The target was the bacterial ATP-dependent Clp protease adapter protein ClpS: MPDDTPTQRQEDDTEFESELPTVVAPKVALVFHDDPETPADFVLHLLERFCGQDETRAREIVRRLADKGQAVAGEFNQAVGRIKLGQVQEAARGKYPFRATLEPLD

The starting design was an antibody Fv: VH: QVQLQQSGAELVRPGTSVKVSCKASGYDITVYGIEWIKQRPGQGLEWIGVIYFDNGNTNYNEKFRVKATLTADKSSSTAYMQLSSLTSDDSAVYFCARSARPYWGQGTLVTVSA VL: DIVMTQAAPSVPVTPGESVSISCRSSKSLLDSFGITQLFWFLQRPGQSPQVLIYRASNRYSGVPDRFSGSGSGTAFTLRISRVEAEDVGVYYCMQNLQQPITFGSGTRLEIK

Modelled complex:
Amino acid sequence: MPDDTPTQRQEDDTEFESELPTVVAPKVALVFHDDPETPADFVLHLLERFCGQDETRAREIVRRLADKGQAVAGEFNQAVGRIKLGQVQEAARGKYPFRATLEPLD
Amino acid sequence: QVQLQQSGAELVRPGTSVKVSCKASGYDITVYGIEWIKQRPGQGLEWIGVIYFDNGNTNYNEKFRVKATLTADKSSSTAYMQLSSLTSDDSAVYFCARSARPYWGQGTLVTVSA
Amino acid sequence: DIVMTQAAPSVPVTPGESVSISCRSSKSLLDSFGITQLFWFLQRPGQSPQVLIYRASNRYSGVPDRFSGSGSGTAFTLRISRVEAEDVGVYYCMQNLQQPITFGSGTRLEIK
């Protein structure tokens, strides 16, 4: 365990000494948004390839997305969430109007 | 192209059962459910329930829990609705529809007549 | 169960004019993501219903822009501008917030 405190330093927070589970990085939800053009199998691919979902969970998420218009694709710390958002947006760019966002978790 | 093809009209006697089919094509049937809806002449639409091909799970409108039994066969892409103990109140057009991204079948007329 | 009410059973219209069809729900149709789970369907004579508007205000693919949906909470309106003869039929609202899914009683659009 290197060094945790940094707290501010790994993200902004890294420091000196120390072990670090003392500052909890903010968590975010990666939220997928439904649209009529993006195929379900493409969304399954994004969930499995980038969001750490197995096939069963990915199908549940796709079903919820289609039924309700939005679904949580995964929960991450903020830095990882930004990476995942970038990955799914880039995979869809030029192909589909697919949209995802990061939302704060309480 | 999405299609939901329903079985043909039924003329049946009170006290019997009938089974209506709905064959789905043109989309990934393991993602979306099949909903069943009743329409009586001059009356509105009533939701009967939903079934999912991937696991056979169902949810029913409590009004229809005894009357209707929903089943699905993933290998033939066909959902079924069986109506039991038929009465004249069961005379209606019955639709299947894809959940979430609605696409409705053509309807099946069931007429219960002595 | 959420009750969906369409108070007008029919609305007469002259082709080329505009008409509004109202729908009310017994509880708010806003979900936890801030999406209103209200749908509008048209059933033409002898046909199955077809979707016009999803999630209160979004037109389905192929639906002309003279159809628009609005409203929030418990009160919703479908507006049809420049009504054409092909718009004749029964319009239903539907909620998908919770099961059982429920429909309004329908409003028939009739040409005067």

Residues are numbered sequentially along each chain; binder residues carry VH or VL, and unprefixed residues belong to the target. The site comprised helical residues (Ala40, Asp41, Leu44, Arg59, Arg63 and Leu65 to Lys68), strand residues (Val31 and Gln70 to Val72) and loop residues (Asp34 to Pro36, Thr38 and Gly69). Initially, VH faced mainly the helices and the loop around Asp34, while VL lay mostly along Ala66 to Val72. All structures and binding outcomes described here were computed, and none was measured in an assay.

The first round made the replacement VH A100R in CDR-H3, and in silico affinity declined sharply relative to the starting design. VH Ala100 had packed against Ala66 and Asp67, whereas the variant had no reliable pose. Arginine might in principle pair with Asp67, but its long, charged side chain probably could not be accommodated so close to the helix.

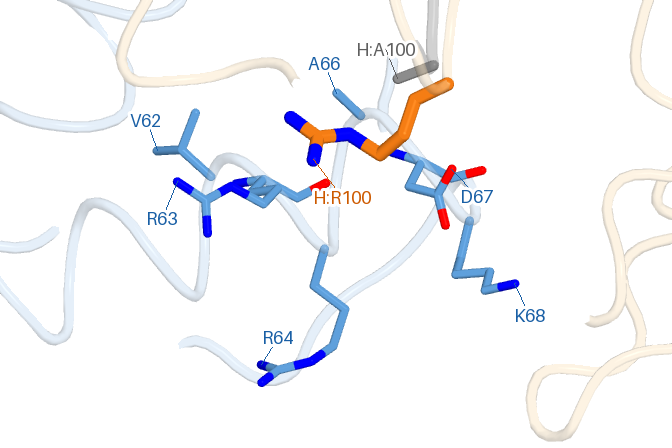
VH A100R laid onto the earlier design's pose near Arg63, Ala66 and Asp67, with the old side chain gray, the new one orange and target residues blue. Each close-up shows one of several predicted models, with close polar atoms joined by dashes; only those that persist from model to model count as bonds in the text.

In round 2, the binder bearing VL D31N in CDR-L1 was predicted to outperform the starting design and became the running best. The aspartate had only grazed Lys68, but the asparagine hydrogen-bonded to its backbone. An amide can donate a hydrogen bond to a carbonyl, which a carboxylate cannot, and this plausibly explained the gain. Nearby, VL Gln37 shifted its hydrogen bond from the backbone of Lys68 to that of Asp67.

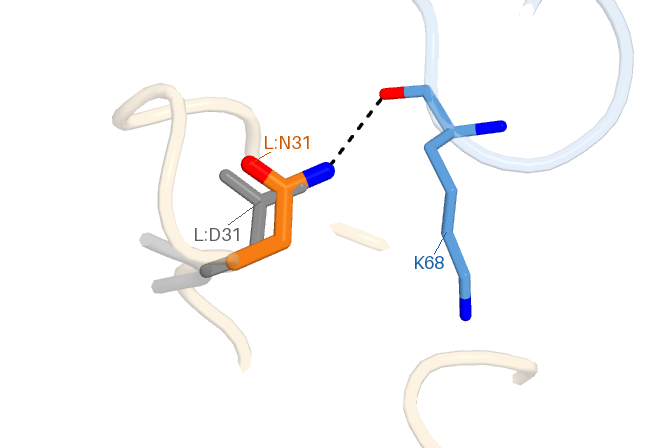
VL D31N beside target Lys68.

Round 3 combined VH D54E, VH S99A and VL N96Q, with a probable loss of affinity. In CDR-H2, VH Asp54 had packed against Arg59 and formed a salt bridge with Arg63; the longer glutamate scarcely reached Arg63. The other replacements removed marginal contacts around Asp67 and Lys68, and VH Tyr52 lost its packing on Arg63. Weaker engagement of that arginine was a plausible cause, although no replacement was isolated.

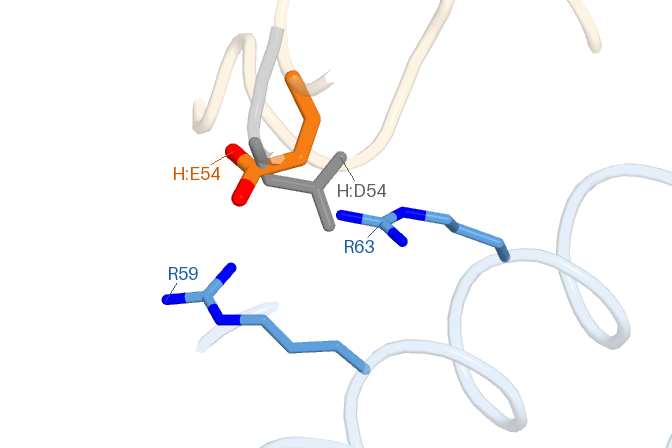
VH D54E with target Arg59 and Arg63.

With VL L97T in CDR-L3, round 4 gave a binder likely looser than the running best. The backbone of VL Leu97 had hydrogen-bonded to Lys68, and threonine kept no steady contact. Because the bond came from the main chain, the β-branched side chain may have acted by altering the loop's shape.

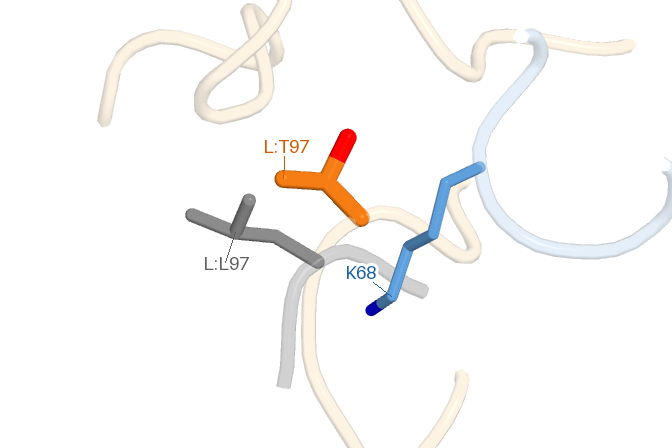
VL L97T beside target Lys68.

Round 5 introduced VH A100L, VH R101S and VL Y54L, which according to the model greatly diminished binding. No dependable pose emerged. Serine could not reproduce the salt bridge from VH Arg101 to Asp34, and that arginine had also hydrogen-bonded to the backbone of Asp35. Leucine added bulk against Ala66 and Asp67, while VL Tyr54 had only brushed Pro36. The individual effects could not be separated.

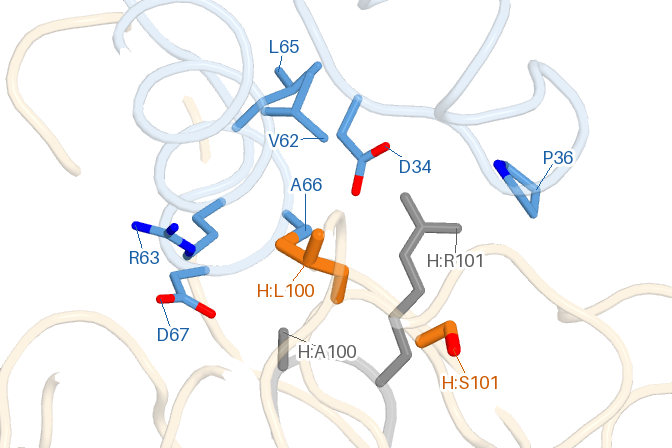
VH A100L and VH R101S near target Asp34, Pro36, Ala66 and Asp67.

For the VL Y54T variant of round 6, predicted affinity held steady, and the running best was retained. The framework tyrosine's faint contact with Pro36 disappeared at no evident cost. Its ring therefore seemed dispensable, which made the CDR-H3 replacements the likelier source of the preceding loss.

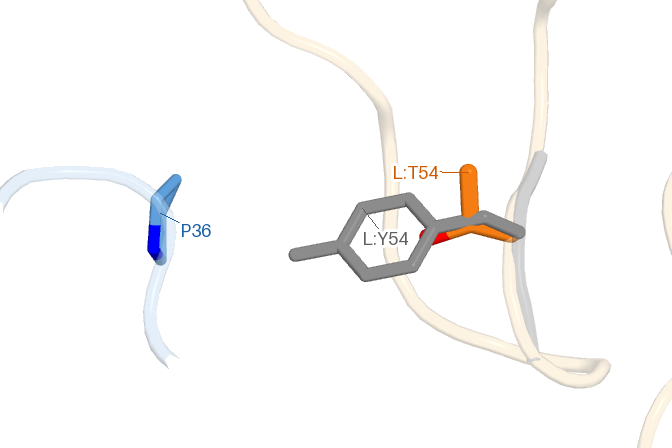
VL Y54T beside target Pro36.

In round 7, the computed affinity of the VL I101L variant improved over the running best, and the replacement was carried forward. Neither side chain at this CDR-L3 position made steady contact with the target. However, VL Gln37 gained packing on Lys68, and the backbone of VL Asn96 gained a hydrogen bond to it. The benefit was presumably indirect, arising from how the neighbouring loops settled.

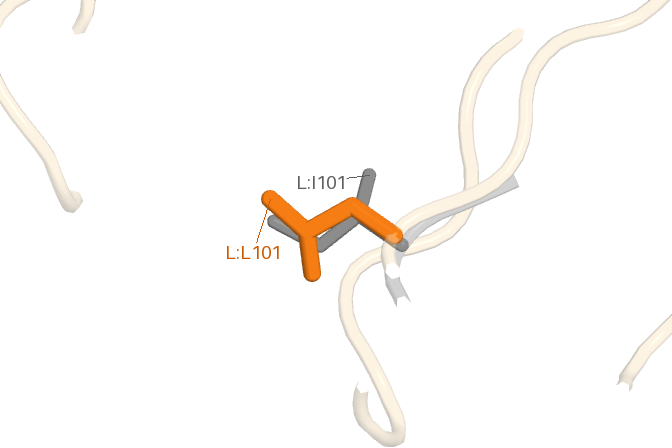
VL I101L, with no target residue close enough to be drawn.

The binder bearing VL I35E in round 8 was predicted to underperform the running best by a wide margin. In CDR-L1, the isoleucine had packed against Gly69 and Gln70; glutamate exchanged this packing for a hydrogen bond to Gln70. Glycine leaves a flat patch that a nonpolar side chain can cover, and one polar bond apparently did not compensate for placing a charge there.

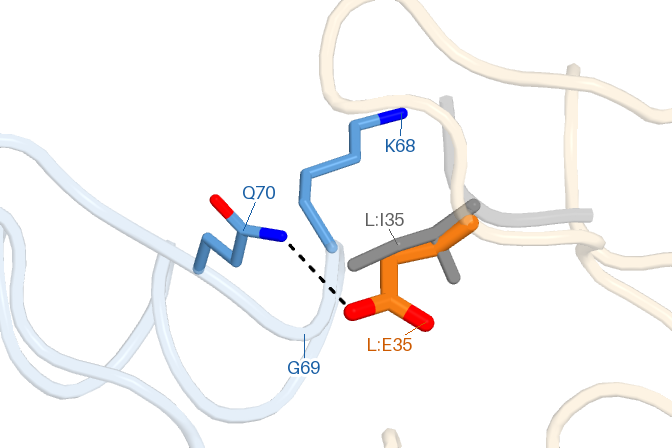
VL I35E with target Lys68, Gly69 and Gln70.

Round 9 tested VH V31L in CDR-H1, and the result was a probable loss of affinity. Valine had packed on Ala40 while its backbone hydrogen-bonded to Arg63. Leucine kept Ala40 and reached Arg59 and Val62, but the hydrogen bond was lost, as was the packing of VH Asp54 on Arg59. In this background, the broader contact seemed not to repay the disturbance.

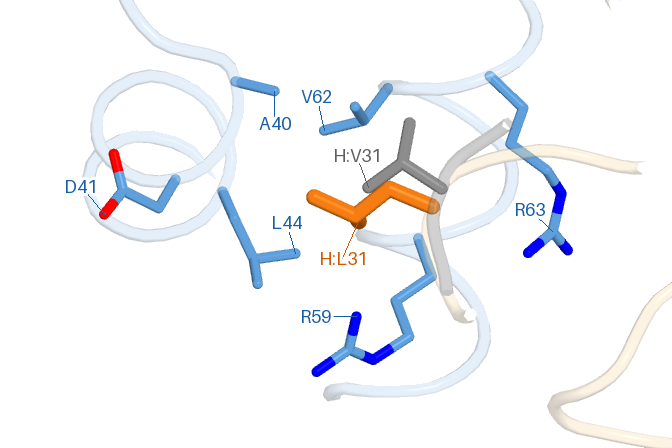
VH V31L among target Ala40, Arg59, Val62 and Arg63.

Round 10 joined VH V31L to VH N55S and VL Q99E, and the binder was again likely looser than the running best. The leucine behaved as before, with the same losses. VH Ser55 gave up a slight contact with Arg63, and VL position 99 had no steady contact in either form. A new salt bridge between VH Asp28 and Arg59 did not rescue the combination.

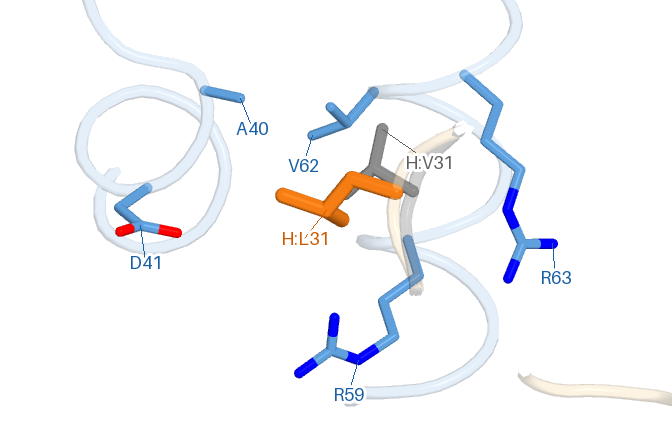
VH V31L, with the old binder laid onto the new pose, near target Ala40, Arg59, Val62 and Arg63.

In round 11, the model indicated that VH A100Y, VL N96K and VL L97W together severely diminished binding. The variant could not be placed with confidence. All three enlarged residues that had lain against Ala66 to Lys68, and both VL positions had bonded to Lys68 through their backbones. Crowding was a reasonable inference, perhaps compounded by a lysine approaching Lys68.

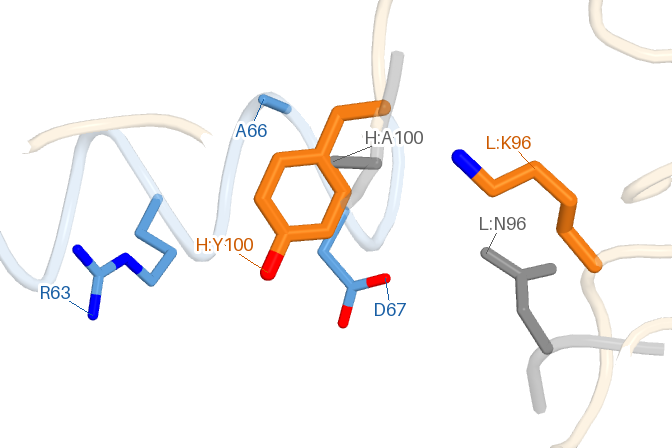
VH A100Y and VL N96K near target Arg63, Ala66 and Asp67.

For the round 12 variant, carrying VH D28T, VH D54H and VL F33R, predicted affinity declined steeply, and the pose was unresolved. VH Asp28 had been peripheral, just touching Leu44. Histidine removed the negative charge that paired with Arg63, and arginine displaced a ring that had packed on Gln70 and Ala71. Either of the latter changes could have been responsible.

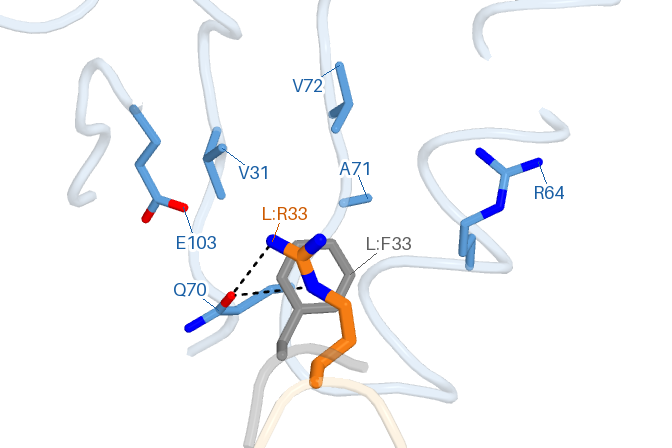
VL F33R near target Val31, Gln70, Ala71 and Val72.

In round 13, the in silico affinity of VH I29V was on par with the running best, and the replacement was not kept. Neither residue steadily contacted the target, so shortening this CDR-H1 side chain by one carbon apparently mattered little.

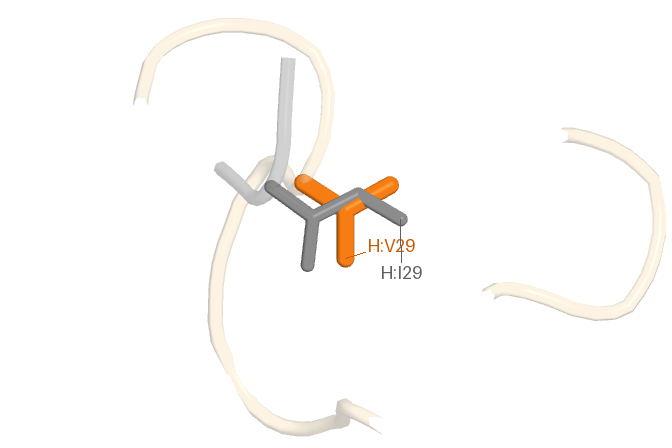
VH I29V, with no target residue near enough to be shown.

The binder bearing VH V31G, VH Y52D and VH A100S in round 14 was predicted to fall far below the running best. It yielded no trustworthy pose. The original residues had packed on Ala40, on Arg63, and on Ala66 and Asp67, respectively. Each replacement removed nonpolar surface or added polarity, and any attraction between the new aspartate and Arg63 seemed insufficient to offset this.

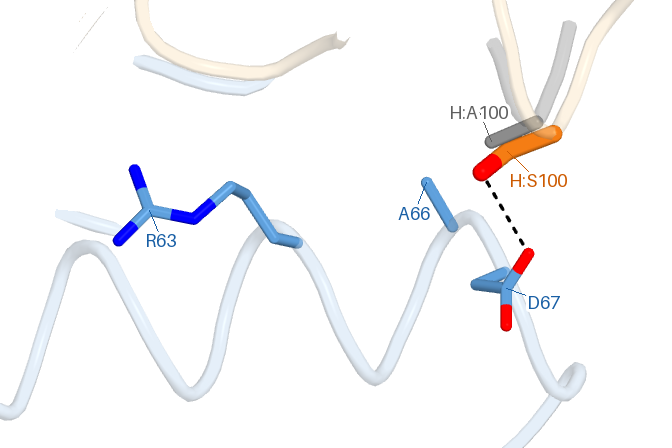
VH A100S near target Arg63, Ala66 and Asp67.

Round 15 made the CDR-L1 replacement VL Q37N, which probably brought a large loss of affinity. Glutamine had hydrogen-bonded to the backbone of Asp67 and packed on Lys68. Asparagine offered the same amide on a chain one methylene shorter and only skimmed Asp67, suggesting that reach was essential.

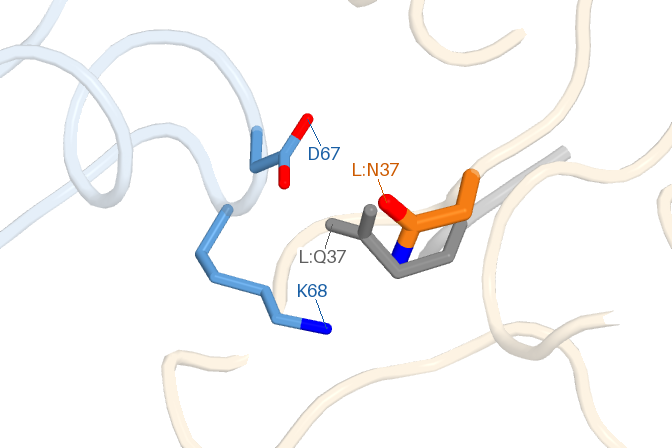
VL Q37N with target Asp67 and Lys68.

Round 16 combined VH D28N, VH V31L and VH A100P; the binder was likely tighter than the running best and succeeded it. VH Asn28 hydrogen-bonded to Asp41, which aspartate would tend to repel. VH Leu31 again lacked the backbone bond to Arg63 but now packed on Ala40, Asp41, Leu44 and Arg59. VH Pro100 retained Ala66 and Asp67 and added Arg63, its compact ring perhaps also stiffening CDR-H3. VL Asn96 gained a hydrogen bond to Asp67, and VL Gln37 returned to the backbone of Lys68. Since the leucine alone had been unfavorable, the gain appeared to depend on one or both of its companions.

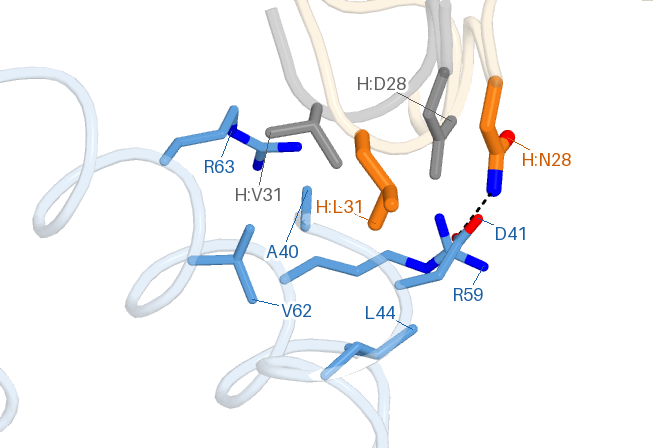
VH V31L and VH D28N among target Ala40, Asp41, Leu44 and Arg59.

In round 17, VL Q37W was modelled to diminish binding greatly. Tryptophan packed across Asp67, Lys68 and Gly69 but lacked the glutamine's hydrogen bond to the Lys68 backbone, and VH Pro100 lost contact with Arg63 and Asp67. Together with the asparagine result, this suggested that the position needed a polar group at the proper distance, for which bulk was no substitute.

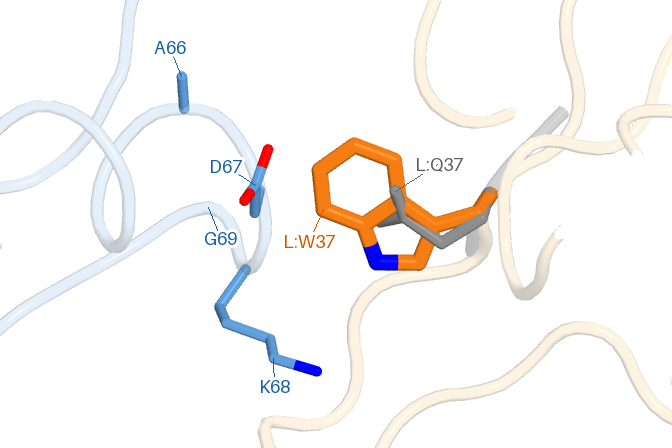
VL Q37W, with the old binder laid onto the new pose, beside target Ala66 to Gly69.

For the VH N28M variant of round 18, predicted affinity held steady, and the asparagine was retained. Methionine lost the hydrogen bond to Asp41 and made only glancing contact with it. That bond was thus unlikely to explain the gain in round 16, which may have owed more to the proline or to removal of the negative charge.

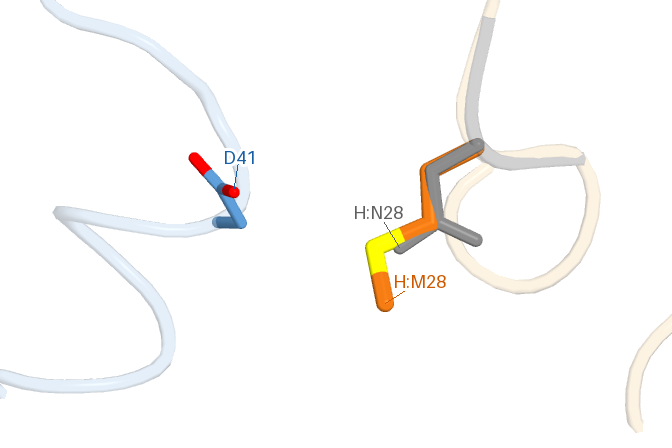
VH N28M beside target Asp41.

The best design overall was that of round 16, carrying VH D28N, V31L and A100P with VL D31N and I101L. It was predicted to bind far better than the starting design, through a confidently modelled interface.

Its sequence was: VH: QVQLQQSGAELVRPGTSVKVSCKASGYNITLYGIEWIKQRPGQGLEWIGVIYFDNGNTNYNEKFRVKATLTADKSSSTAYMQLSSLTSDDSAVYFCARSPRPYWGQGTLVTVSA VL: DIVMTQAAPSVPVTPGESVSISCRSSKSLLNSFGITQLFWFLQRPGQSPQVLIYRASNRYSGVPDRFSGSGSGTAFTLRISRVEAEDVGVYYCMQNLQQPLTFGSGTRLEIK

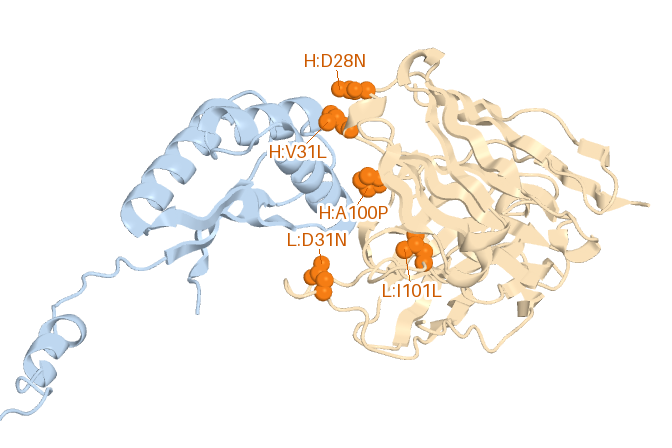
The whole final complex, with the target pale blue, the binder pale orange and side chains that differ from the start shown as orange spheres.

Taken together, the predictions favored close, precisely spaced contact with target residues Ala66 to Gln70. Amides at VL 31 and 37 suited the exposed backbone, with the length of glutamine needed at 37, while VL Asn96 and Leu97 engaged Asp67 and Lys68. Leucine at VL 101 appeared to help indirectly. Nonpolar VL Ile35 covered Gly69 and Gln70, and VL Phe33 rested on the adjoining strands. VH 100 was best kept compact and nonpolar, as alanine or proline. Complementary charges flanked this center, with VH Arg101 and VL Arg55 at Asp34 and VH Asp54 at Arg63 beside VH Tyr52, although none was tested alone. Leucine at VH 31 was favored only alongside the replacements at VH 28 and 100, whereas VH 28, VH 29 and VL 54 each tolerated a change. The predictions argued against long or bulky residues at VH 100, a negative charge at VL 35, and trading hydrogen bonds around Lys68 for additional packing.